Client: The target is a bacterial DUF3052 domain containing protein.

Target sequence: MSGPPTAGYSGKPLWQKLGLAPGLRVHLRGFPPAGYPALTGLAAADLNLVGPRAAFDLAHVFATRAAALAQALAALDPRLPPAGTLWVSWPKRSAGTDTDITEDTIRTLALPLGLVDVKVCAVDALWSGLKLVRRKALRPR

Starting nanobody: QLQLVESGGGLVQAGGSMRLSCAASRNISTYLVGWHRQAPGKQRELVAKIFGKFTQYADSVKGRFTISRDNTKNTVYLQMNSLKVEDTAVYYCAALDFDRIKLYWGQGTQVTVSS

The two are predicted to dock like this:
Amino acid sequence: MSGPPTAGYSGKPLWQKLGLAPGLRVHLRGFPPAGYPALTGLAAADLNLVGPRAAFDLAHVFATRAAALAQALAALDPRLPPAGTLWVSWPKRSAGTDTDITEDTIRTLALPLGLVDVKVCAVDALWSGLKLVRRKALRPR
Amino acid sequence: QLQLVESGGGLVQAGGSMRLSCAASRNISTYLVGWHRQAPGKQRELVAKIFGKFTQYADSVKGRFTISRDNTKNTVYLQMNSLKVEDTAVYYCAALDFDRIKLYWGQGTQVTVSS
């Protein structure tokens, strides 16, 4: 079997690009948990997908509607640890999925929450990803 | 259209206190409201935010600043205590309408802290 795709950038598997690691508490929203190991390339035994109200280190939110994304971000923002990560995934234009989310939509929501985008990546053929983190005086952007 | 008008800024000695007000032209009780500031030569930064009962603060102001709201007056406040020269900035009120995904800004009020 060939290894993960290596197109045009670091050649890292998706779990490395997302900053996943064994033991990291992951809040997953809008994507089937059973499919997340295959999506990310990190074995299910190494993923710690936590329940909806549990503390988390990283959240990954999949959304196709801006209103649903807004509500998810508003709910997760108070719970995001200072060093925590919040990934947003939305459909690529090439996916043909009806969406009202753009990268600008995400930035419009992130700014009043005190979040800033620091990284873009393709999650797969259908999903883009944008990494949000807490803005701090010591984080240059 | 929502209009936000900041007031209460001015000159204050270090160690002093000041209260900013953000008056909204209509009900914003369901909006996320924040105070942002921009010092000369710096990027605009979120200082404090309120959504329902939840509040959060930038580390640089935690323990010194308090955000609050009075929904009967459509007004959000920022109480600033133990002011430092580093708090000198233009302070802006911002309100996020979740239904329209729209962020509204006030025109800002200058706060100057002298040593």
């Amino acid at each position: 079997m060939s290894g993960p795709p290596t197109a045009g950038y670091s050649g890292k598997p998706l779990w490395q690009k997302l900053g996943l690691a064994p033991g990291l508490r992951v809040h997953l929203r809008g994507f089937p948990p059973a499919g997340y190991p295959a999506l990310t390339g990190l074995a299910a035994a190494d993923l710690n997908l936590v329940g909806p109200r549990a503390a988390f280190d990283l959240a990954h939110v999949f959304a196709t509607r801006a209103a649903a994304l807004a509500q998810a971000l508003a709910a997760l923002d108070p719970r995001l640890p200072p060093a925590g990560t919040l990934w947003v995934s939305w459909p690529k234009r090439s996916a043909g999925t009806d969406t009202d989310i753009t990268e600008d939509t995400i930035r419009t929501l992130a700014l009043p929450l005190g979040l800033v985008d620091v990284k873009v990546c393709a999650v797969d053929a259908l999903w883009s990803g944008l990494k949000l983190v807490r803005r701090k005086a010591l984080r240059p952007r | 259209q929502l209009q936000l008008v900041e007031s209460g800024g001015g000159l204050v000695q270090a160690g002093g206190s000041m209260r900013l007000s953000c008056a909204a032209s209509r009900n914003i009780s369901t909006y996320l409201v924040g105070w942002h500031r921009q010092a000369p030569g710096k990027q605009r930064e979120l200082v404090a935010k309120i959504f329902g009962k939840f509040t959060q603060y930038a580390d640089s102001v935690k323990g010194r600043f308090t955000i609050s709201r009075d929904n009967t007056k459509n007004t959000v406040y920022l109480q600033m205590n133990s002011l430092k020269v580093e708090d000198t900035a233009v302070y802006y009120c911002a309100a996020l309408d979740f239904d329209r995904i729209k962020l509204y800004w006030g025109q800002g009020t200058q706060v100057t802290v002298s040593s």

Consultant: All the structures and outcomes here are computational predictions, not measurements.

Client: Numbering sequentially along each chain, the first step is Ile101Leu in the binder's CDR3. Which direction does affinity move?

Consultant: Sharply downward, by prediction. Ile101 rests against the target's helical residues Ala66 and Leu109, whereas the leucine variant has no reliable bound position. Both side chains are hydrophobic and the same size, so where they branch probably matters. The starting design stays the baseline.

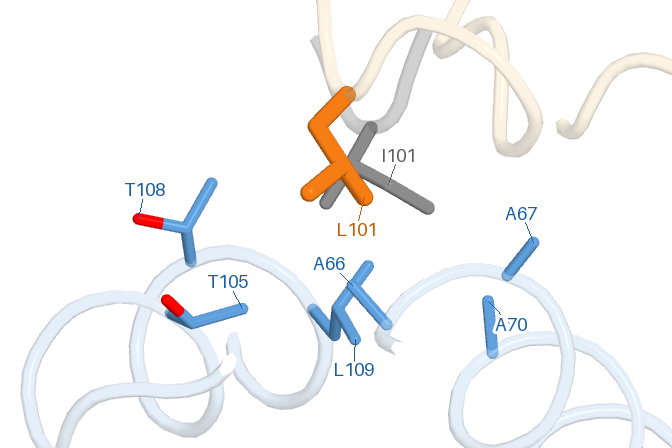
Binder edit Ile101Leu, with the old side chain gray, the new one orange, and target residues including Ala66 and Leu109 blue. Throughout, dashed lines are the polar contacts of just the one model drawn; the text follows the consensus of the predictions, so the two can differ.

Client: How would you characterise the impact of Phe98Glu with Ile101Asn, both in CDR3?

Consultant: The modelled bound state is greatly destabilised. Phe98 covers the target's Ala70 and Ala74, next to the patch under Ile101, and after the edits no convincing complex emerges. Those nonpolar surfaces probably cannot repay charged or polar groups for the water they give up, though either edit could be responsible.

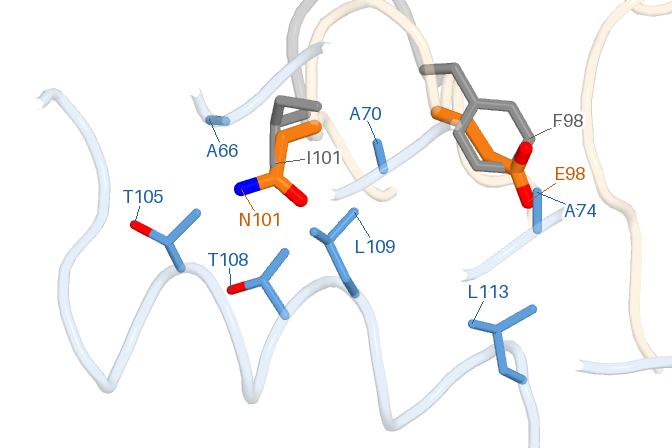
Phe98Glu and Ile101Asn, overlaid on the baseline pose, with target residues including Ala66, Ala70, Ala74 and Leu109.

Client: After Phe51Leu in CDR2, does binding go down?

Consultant: No, it is predicted to go up. Phe51 lies against the target's Ala74, while the smaller leucine only grazes it. Reduced contact does not explain a gain, although the ring may be a little bulky here. Leu51 joins the baseline.

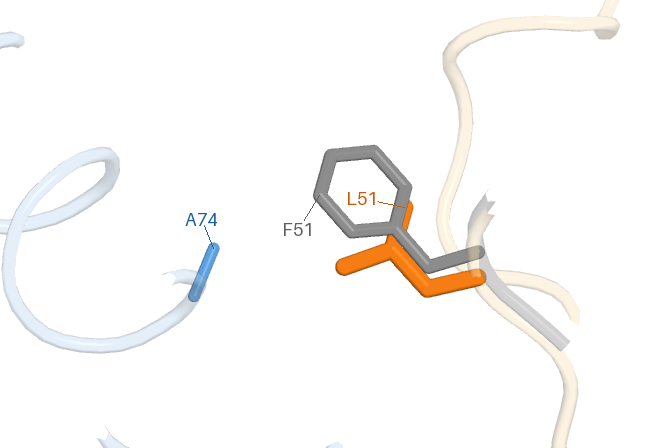
Phe51Leu beside the target's Ala74.

Client: Would Phe98Asn count as an affinity-maturing edit?

Consultant: No, it severely erodes computed affinity. With a small polar amide replacing the ring over the target's Ala70 and Ala74, the binder cannot be placed with confidence. As a lone edit, it suggests that position 98 needs a hydrophobic side chain against those methyl groups.

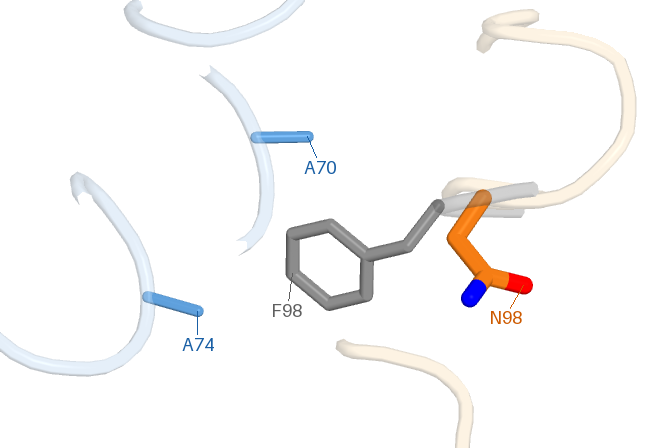
Phe98Asn, overlaid on the baseline pose, with the target's Ala70 and Ala74.

Client: What is Lys49Phe in CDR2, together with Phe98Val, likely to do to binding?

Consultant: It is expected to diminish it greatly. Lys49 forms a salt bridge with the target's Asp77, and both leans on its Leu113 and hydrogen bonds to that residue's backbone. The variant has no dependable pose. Phenylalanine can make neither polar interaction, and valine may be too short to cover the target's Ala70 and Ala74, but this step cannot separate the effects.

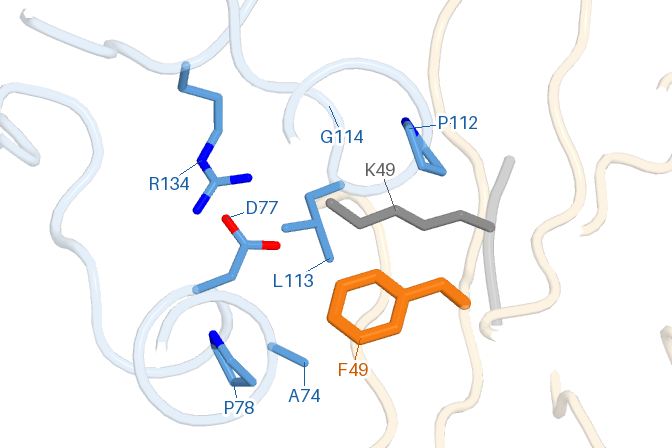
Lys49Phe with target residues including Asp77, Leu113 and Arg134.

Client: Suppose Phe54Tyr were present in CDR2. Would this be a poorer binder?

Consultant: No, a better one in the prediction. Either ring sits against the target's Pro78, a common pairing of aromatic and proline. Elsewhere, the binder's framework Leu46 loses contact with the target's Leu138. The added hydroxyl shows no hydrogen bond to the target, so the contacts leave the gain unexplained. The baseline now carries Leu51 and Tyr54.

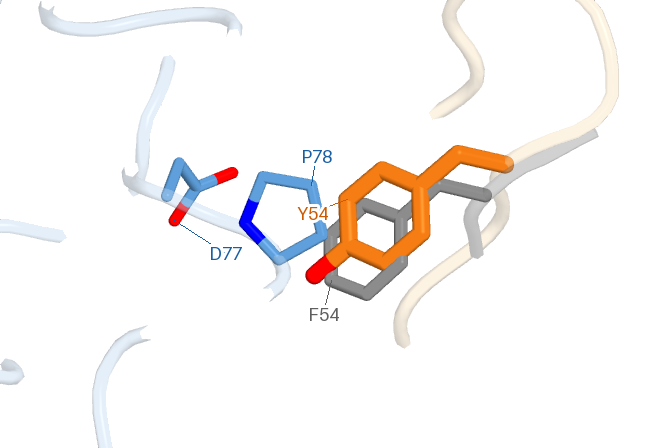
Phe54Tyr with the target's Asp77 and Pro78.

Client: Which way does affinity move with Lys49Phe and Phe98Met?

Consultant: Far downward, as computed, and the binding position becomes uncertain. Methionine is flexible and nonpolar, so it could in principle cover the target's Ala70 and Ala74 as Phe98 does. However, the lysine's bonds to the target's Asp77 and Leu113 are again removed. That makes Lys49Phe a suspect without clearing methionine.

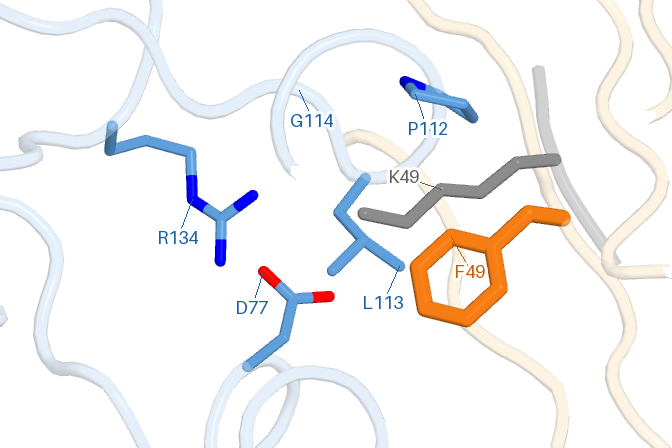
Lys49Phe with the target's Asp77, Pro112, Leu113, Gly114 and Arg134.

Client: How do Leu32Asp in CDR1 and Ile101Tyr affect the bound state?

Consultant: It is strongly destabilised in the model. In the baseline, Leu32 nestles against the target's Pro112 and Leu113, and Ile101 against its Ala66 and Leu109. The variant finds no clear placement. Aspartate would bring charge to a nonpolar patch and tyrosine may crowd the helices, so either or both could be the cause.

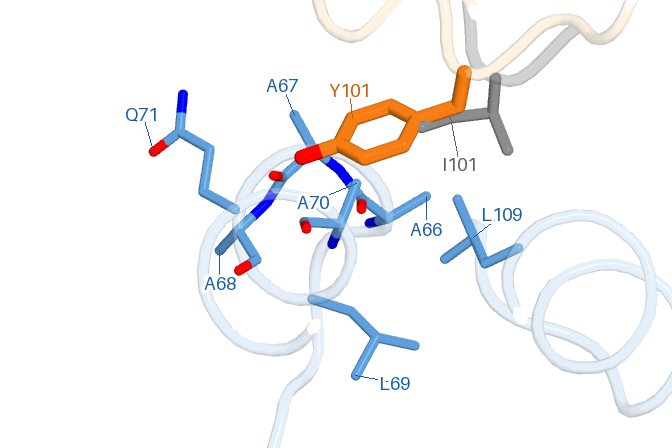
Ile101Tyr, overlaid on the baseline pose, with target residues including Ala66, Ala70 and Leu109.

Client: After Tyr54Asp and the CDR3 edit Leu103Gln, does binding go down?

Consultant: Yes, predicted binding falls a long way. Tyr54 meets the target's Pro78, and Leu103 its Leu111 and Pro112. With both replaced, there is no trustworthy complex to inspect. Losing nonpolar cover over the prolines is a plausible reason, though each edit's share is unknown.

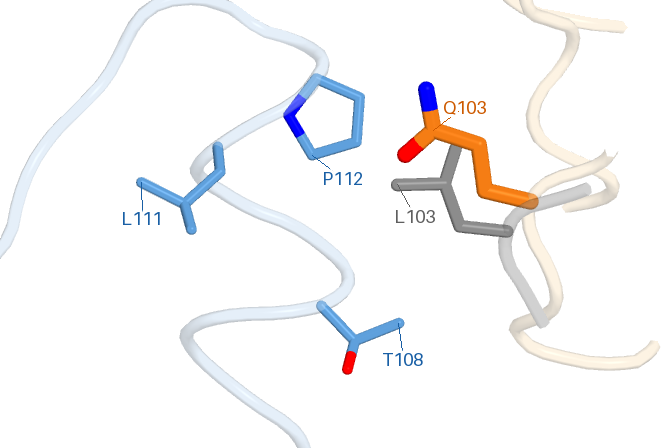
Leu103Gln with the target's Thr108, Leu111 and Pro112.

Client: Would Leu51Ile be considered affinity-maturing?

Consultant: No, it erodes predicted affinity. Leu51 brushes the target's Ala74, while isoleucine keeps no consistent contact. Contact alone cannot be the reason, since phenylalanine touches more and also trails leucine. Perhaps leucine's shape fits better than either a ring or a branch near the backbone. Leu51 stays.

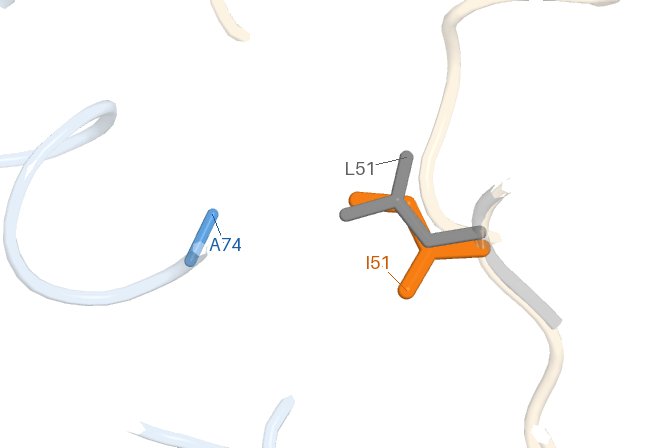
Leu51Ile with the target's Ala74.

Client: What is Lys49Leu likely to do by itself?

Consultant: Diminish binding greatly, according to the prediction, which leaves the pose unresolved. Leucine offers hydrocarbon for the target's Leu113, but cannot hydrogen bond to its backbone or pair with the target's Asp77. This isolated edit suggests that the lysine's polar interactions outweigh any repulsion from the target's nearby Arg134.

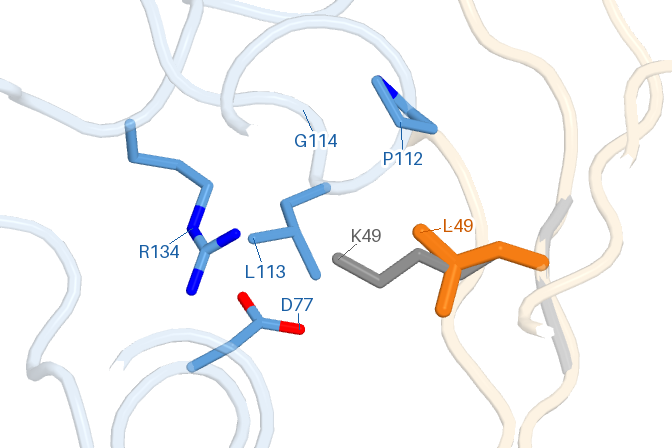
Lys49Leu, overlaid on the baseline pose, with target residues including Asp77, Leu113 and Arg134.

Client: Suppose Leu32Met and Phe98Tyr were present. Would the binder be poorer?

Consultant: Yes, much poorer as modelled. Leu32 fits against the target's Pro112 and Leu113, and Phe98 against its Ala70 and Ala74, yet these mild substitutions leave no credible bound arrangement. Methionine's longer chain may fit badly, or tyrosine's hydroxyl may lack room or a partner. The pair does not tell us which.

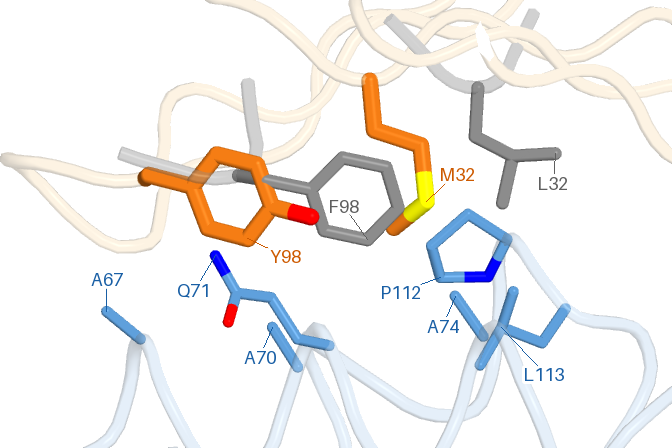
Phe98Tyr and Leu32Met with target residues including Ala70, Ala74, Pro112 and Leu113.

Client: Where does affinity go with Leu32Ile plus Ala58Arg in CDR2?

Consultant: Steeply downward in the prediction. Ile32 still touches the target's Pro112 and Leu113, as leucine does. Ala58 only skims the target's loop residues Ala137 and Leu138, while Arg58 presses against Ala137. These contacts do not account for so large a loss. Altered branching at 32, or positive charge near an arginine-bearing stretch of the target, might contribute. Neither edit is kept.

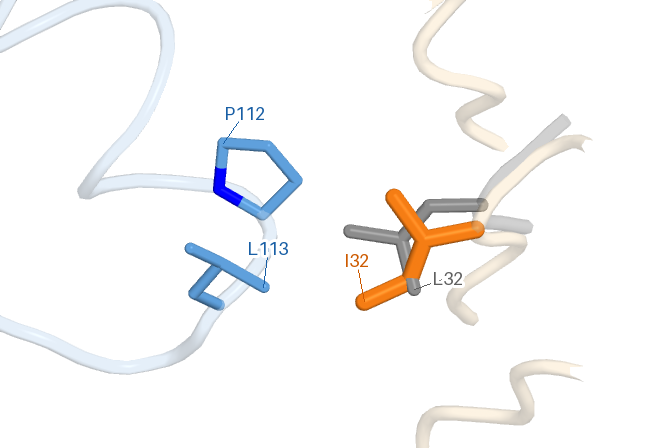
Leu32Ile with the target's Pro112 and Leu113.

Client: How would you describe the impact of Lys53Asp in CDR2?

Consultant: The computed bound state is essentially unaltered. Neither lysine nor aspartate makes lasting contact with the target, which is probably why reversing the charge matters so little. The baseline keeps Lys53.

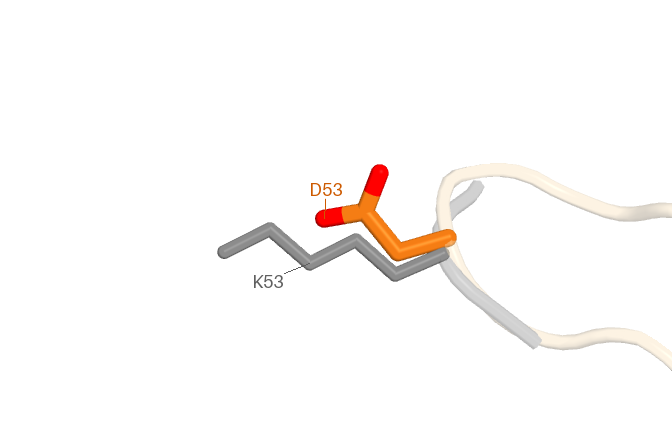
Lys53Asp, with no target residue near enough to be drawn.

Client: After Phe98Leu with Ile101Val, does binding go down?

Consultant: No, predicted binding rises substantially. Leu98 retains the ring's contacts with the target's Ala70 and Ala74. Val101 still meets the target's Ala66 and Leu109 and adds its Ala67, while the binder's Asp99 gains a hydrogen bond to the target's Gln71.

Smaller hydrophobic side chains may let CDR3 settle closer to this alanine-rich helix. Valine also shares isoleucine's branch next to the backbone, which leucine at 101 lacks. Neither edit can be credited alone, and both enter the baseline.

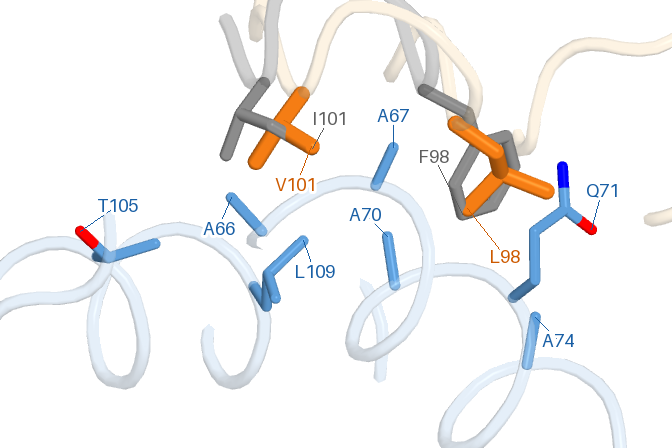
Ile101Val and Phe98Leu with target residues including Ala66, Ala67, Ala70, Gln71, Ala74 and Leu109.

Client: Which design ranks best overall?

Consultant: The one carrying Phe51Leu, Phe54Tyr, Phe98Leu and Ile101Val. It is predicted to bind far better than the start, and its interface is modelled with confidence.

Its sequence: QLQLVESGGGLVQAGGSMRLSCAASRNISTYLVGWHRQAPGKQRELVAKILGKYTQYADSVKGRFTISRDNTKNTVYLQMNSLKVEDTAVYYCAALDLDRVKLYWGQGTQVTVSS

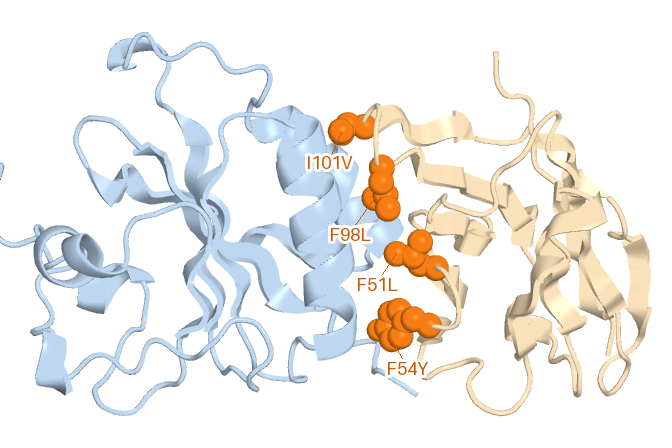
The whole final complex, with the target pale blue, the binder pale orange, and side chains that differ from the start as orange spheres.

Client: What does this target want from a binder?

Consultant: The predictions favor closely fitted hydrophobic side chains on its helices. In CDR3, that means Leu98 paired with Val101 over the target's alanines and Leu109. The binder's Leu32, Leu96 and Leu103 gather around the target's Pro112, though none is tested alone. In CDR2, leucine is preferred at 51, and tyrosine at 54 against the target's Pro78.

Among polar contacts, Lys49 has the best support, engaging the target's Asp77 and Leu113 backbone. The best design also has hydrogen bonds from Asp99 to the target's Gln71, from Gln56 to its Arg134, and from the backbone of Asp59 to that of its Ala137, though no edit probes those binder positions.

The predictions disfavor a hydrophobic replacement for Lys49, isoleucine at 51, asparagine at 98 and leucine at 101. Paired edits also caution, less conclusively, against charged or amide side chains at 32, 54, 101 and 103. On these nonpolar patches, size and branching appear to matter alongside hydrophobicity.